The starting design is a 90-residue minibinder that lays two helices against the small subunit of a bacterial pivaloyl-CoA mutase.

Target: MSSDAMNAPRRGNMNTKNQRIVLAKVGLDGHDRGIKVVARALRDAGFEVIYPGLWLSPEAVVRVVAEEDAPWLGISLLSGTHLVLVPKVLELLRQQGLSHVRVVVGGTIPEEDVAPLLACGVAKVFGPGSSLADIVSYFKSEAYHERTRCNSG

Starting design: NFEEERDEAMALLEIIAQRQMQIYVETGKLDEKAYDRFSAFANAVESASPEEWRELERYVSLERLRELARVARTGSPAEVLAAFLRVFGN

Binder L13, E14 and A17 in helix 1 and Y35, F38 and A42 in helix 2 surround target W55. Helix 2 also hydrogen-bonds to the backbone of target L54 and W55, with flanking salt bridges to target K36 and R63. All structures and binding outcomes here are computed, not measured. Each step mutates the working design, the best binder so far.

The first step makes Q18A and S39I. Q18 touches target L28, and S39 hydrogen-bonds to the target's L54 backbone. The predicted effect is negative, and the binder cannot be placed reliably. Isoleucine lacks serine's hydroxyl and may crowd the loop, though trimming Q18 could also matter.

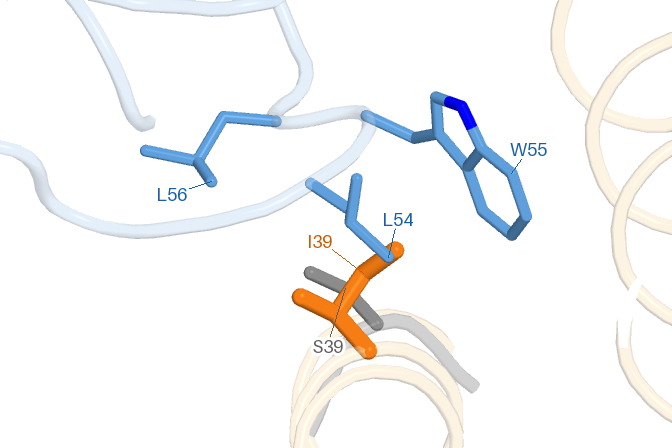
S39I beside target L54, W55 and L56, with the old side chain gray, the new orange and the target blue. Only one of the repeated predictions is pictured each time, with dashes for its possible hydrogen bonds; a bond that most other predictions lack is treated as absent in the text.

Next come N43S and S47D in helix 2. N43 contacts target G53 and L54, bonding to the latter's backbone, while S47 has no steady partner. The pair is predicted to stabilize the complex and is kept. S43 preserves the backbone bond, and D47 forms a salt bridge with target K36. That charge pairing plausibly helps, but neither mutation is tested alone.

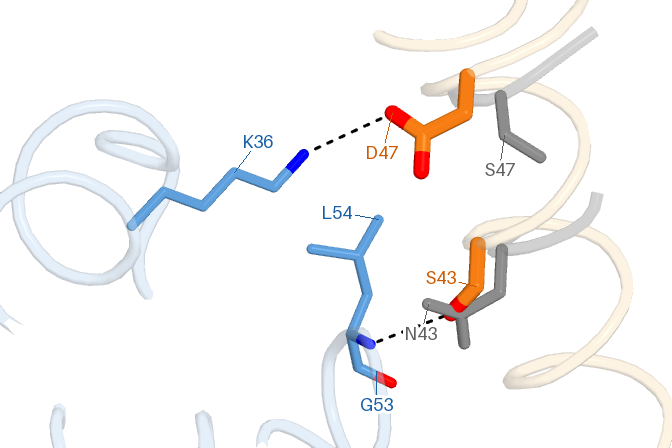
N43S and S47D near target K36, G53 and L54.

S43N and E46S then change the serine bonded to target L54 and a glutamate that touches L54 and pairs with target K36. The result is a predicted loss. N43 recovers its earlier contacts, while S46 only grazes L54. Losing glutamate's charge and reach may be responsible, as may restoring the asparagine.

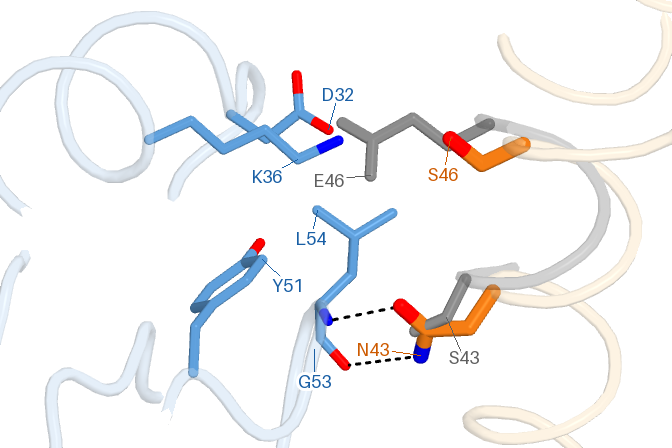
S43N and E46S near target K36, Y51, G53 and L54.

E14K, M21A and F38V alter two residues against target W55, E14 and F38, along with M21, which brushes target G27 and L85. Together they are predicted to be severely damaging, with no dependable placement. The smaller valine probably uncovers the tryptophan, although the charge reversal and shortened position 21 may contribute.

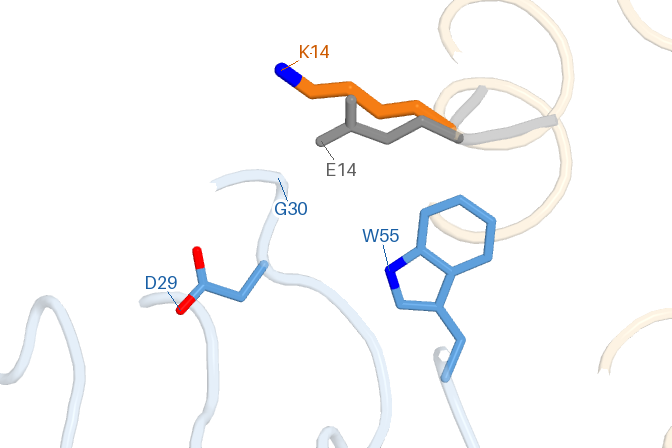
E14K, overlaid on the earlier pose, near target D29, G30 and W55.

L30S changes a loop residue grazing target S57, and S39W replaces a serine bonded to the target's L54 backbone. This step is predicted to diminish binding sharply, and no clear binding mode emerges. Both bulky replacements of S39 accompany losses, suggesting a need for a small hydrogen-bonding residue, though neither is isolated.

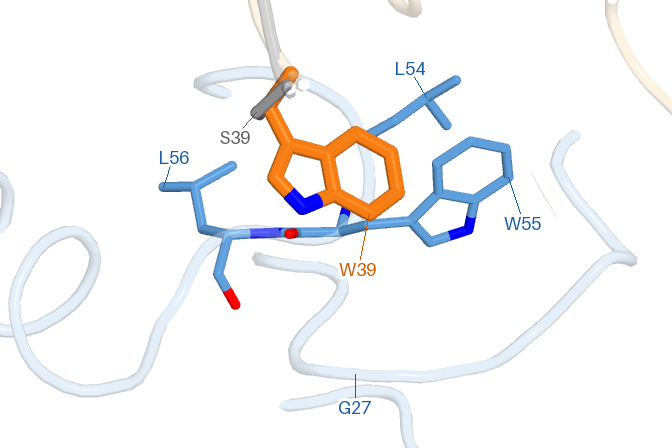
S39W, overlaid on the earlier pose, near target G27, L54, W55 and L56.

E14M and F38M put methionine at two positions resting against target W55. They are predicted to destabilize the complex. M14 maintains its contact, but M38 hardly reaches the tryptophan. A flexible chain may cover the indole less well than phenylalanine's flat ring.

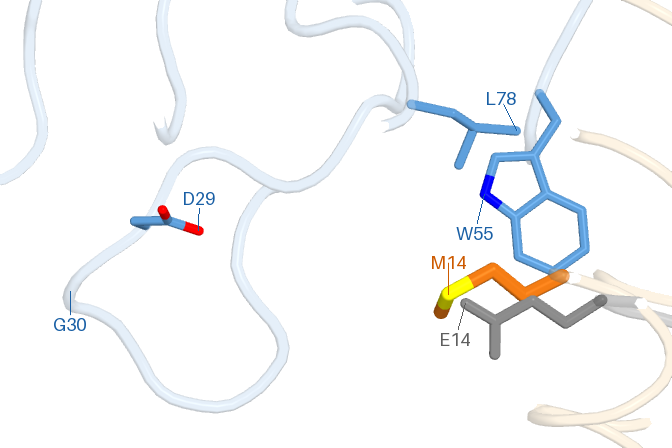
E14M near target D29, G30, W55 and L78.

L30Y and F38H revisit the light contact with target S57 and the ring against target W55. The predicted effect is negative. Y30 meets S57 and hydrogen-bonds to target E59, H38 still touches W55, and binder D36 gains a bond to S57. However, binder Y24 loses its contact with target P58 and its bond to E59, and binder V25 leaves target L85. The new contacts may come at the expense of better ones.

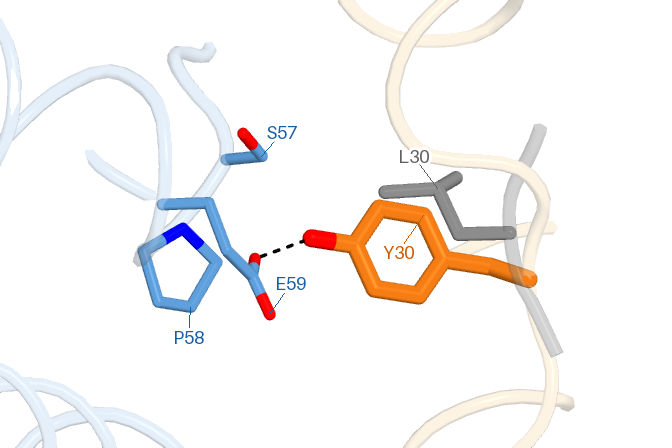
L30Y beside target S57, P58 and E59.

L13V, Q18R and D36E change residues that meet target W55, L28 and R63, respectively. The combination is predicted to be damaging. Each replacement keeps its partner, including the R63 salt bridge, but binder F38 loses contact with W55. Looser packing around the tryptophan is a possible cause.

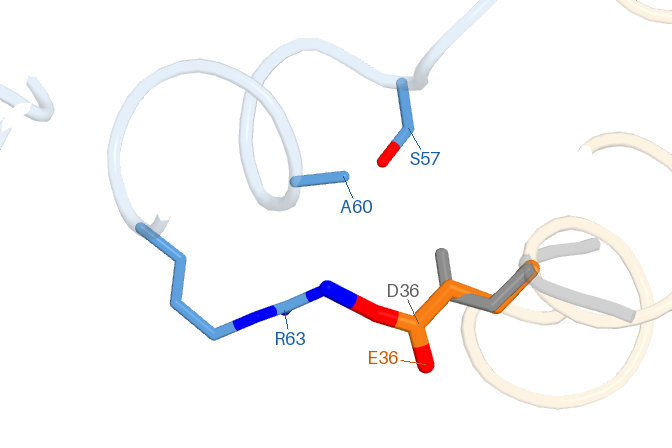
D36E near target S57, A60 and R63.

N1G and L12N alter residues without steady target contacts, while V25A shortens a helix 1 side chain against target V84 and L85. This step brings a predicted gain and becomes the working design. A25 retains both neighbors and also meets target T81. A methyl group may let the helix settle closer, though the other mutations could share the credit.

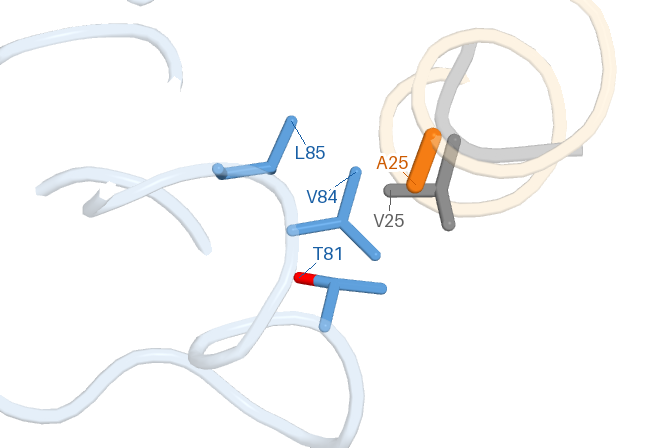
V25A beside target T81, V84 and L85.

M10R and Y35T follow. M10 now touches target W55, while Y35 lies along target W55, L56 and S57 and bonds to the W55 backbone. The predicted loss is large. R10 has no steady contact, and T35 only skims the loop, without the hydrogen bond. Binder L13 and A42 also leave W55, although binder Q18 and L30 gain contacts with target L28 and S57. The tryptophan's nonpolar enclosure appears to open.

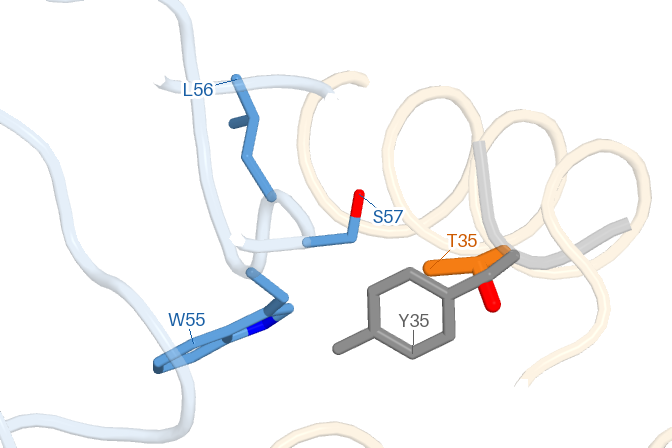
Y35T beside target W55, L56 and S57.

Y24S, D36Y and S43Q span the interface. Y24 touches target P58 and bonds to target E59, D36 pairs with target R63, and S43 bonds to the target's L54 backbone. The mutations are predicted to destabilize the complex greatly, leaving its arrangement uncertain. Removing Y24's ring and D36's charge while lengthening position 43 probably disturbs several anchors at once.

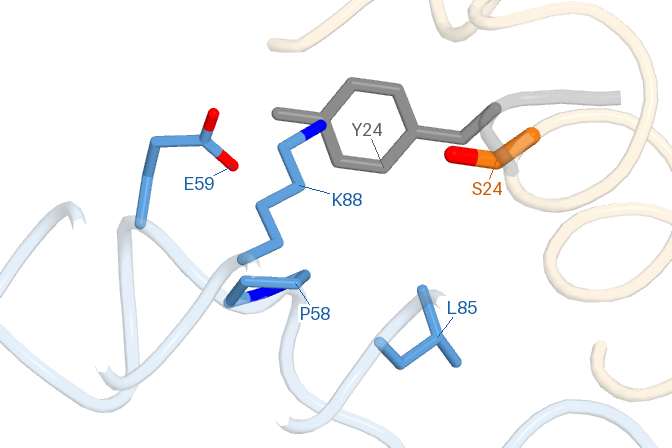
Y24S near target P58, E59, L85 and K88.

E32L replaces a helix 2 glutamate lying against target E59, and S49T changes a loop residue with no steady partner. The pair is predicted to boost binding and is carried forward. L32 still touches E59, while T49 remains unengaged. The likely benefit is relief of repulsion between neighboring negative charges, though E32L is not tested separately.

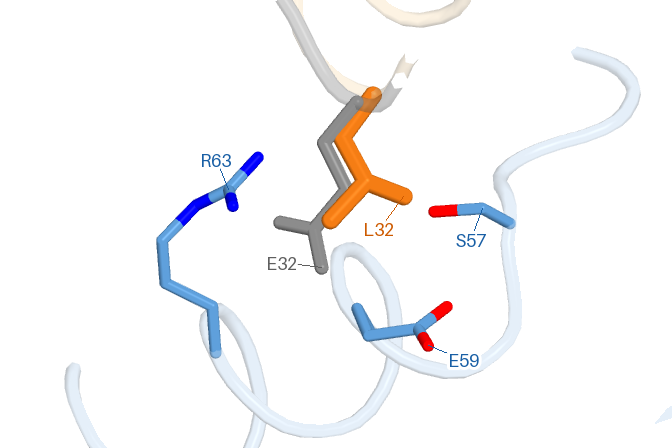
E32L near target S57, E59 and R63.

A25H and L32Y introduce rings where alanine meets target T81, V84 and L85 and leucine meets target E59. The predicted effect is strongly negative, and the binder has no well-defined position. Histidine may overfill a site suited to alanine, but the tyrosine could also interfere.

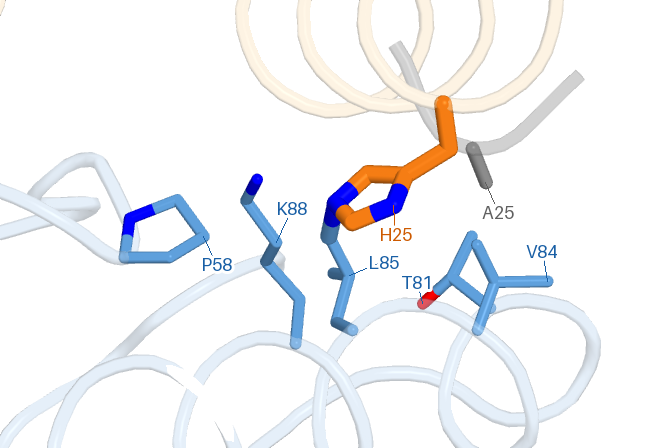
A25H near target P58, T81, V84, L85 and K88.

L13F enlarges a residue against target W55, and D36E lengthens the partner of target R63. They are predicted to diminish binding. Both interactions persist, binder E14 gains contact with target L28, and binder E46 regains a salt bridge to target K36. These contacts do not explain the loss.

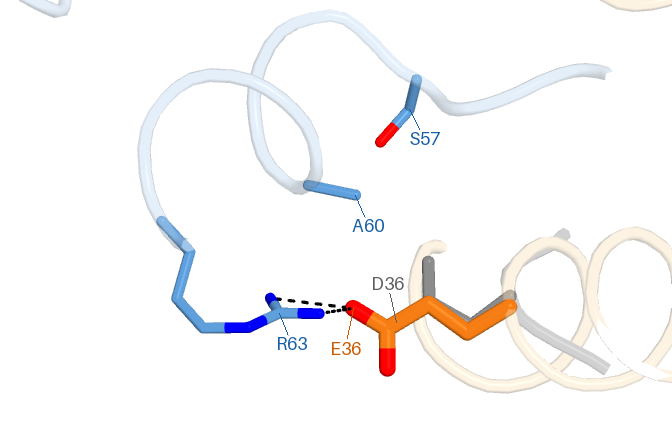
D36E beside target S57, A60 and R63.

M10I and E46D change the methionine against target W55 and the glutamate against target L54. A large predicted loss follows, with no trustworthy placement. Both replacements have less reach and favor helices less, so preserving hydrophobicity or charge is apparently not enough.

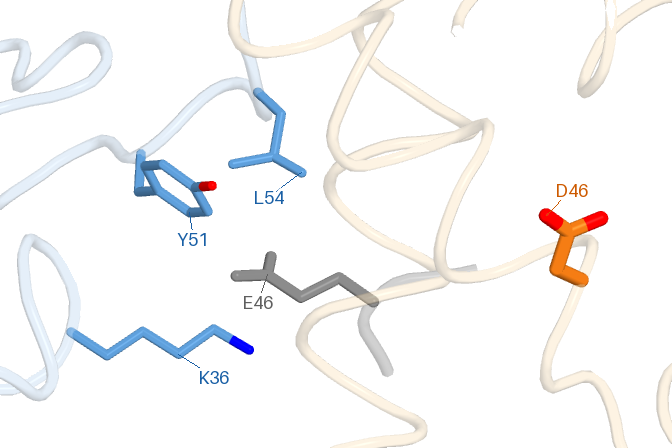
E46D, overlaid on the earlier pose, near target K36, Y51 and L54.

The best design overall carries N1G, L12N, V25A, E32L, N43S, S47D and S49T. It shows a large predicted gain over the start, with a confidently modelled interface.

Final design: GFEEERDEAMANLEIIAQRQMQIYAETGKLDLKAYDRFSAFASAVEDATPEEWRELERYVSLERLRELARVARTGSPAEVLAAFLRVFGN

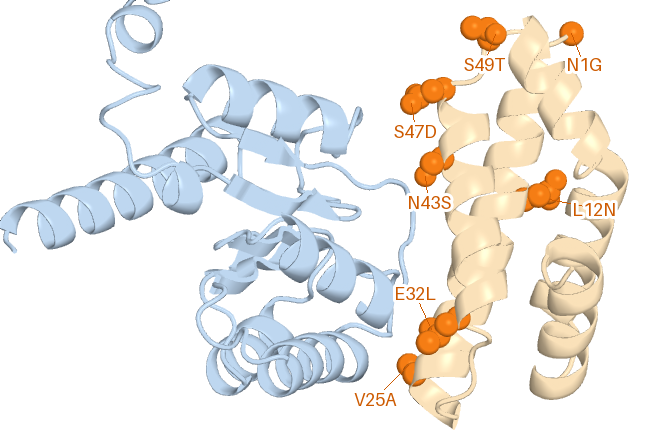
The final complex, with the target pale blue, the binder pale orange and side chains that differ from the start as orange spheres.

Above all, the predictions favor a largely nonpolar enclosure for target W55, built from binder M10, L13, E14, A17, Y35, F38 and A42, with tyrosine and phenylalanine retained at 35 and 38. The target's L54–W55 backbone takes hydrogen bonds from binder Y35 and the small serines at 39 and 43, while the long E46 rests against L54.

Around this center, they favor binder aspartates at 36 and 47 facing target R63 and K36, and an uncharged leucine at 32 beside target E59. Tyrosine at 24 suits target P58 and E59, and alanine at 25 suits target T81, V84 and L85. Because the mutations come in groups, individual preferences remain inferences. The predictions argue against bulk at binder positions 25 and 39, shorter side chains at 10, 35 and 46, and changes that loosen the enclosure of target W55.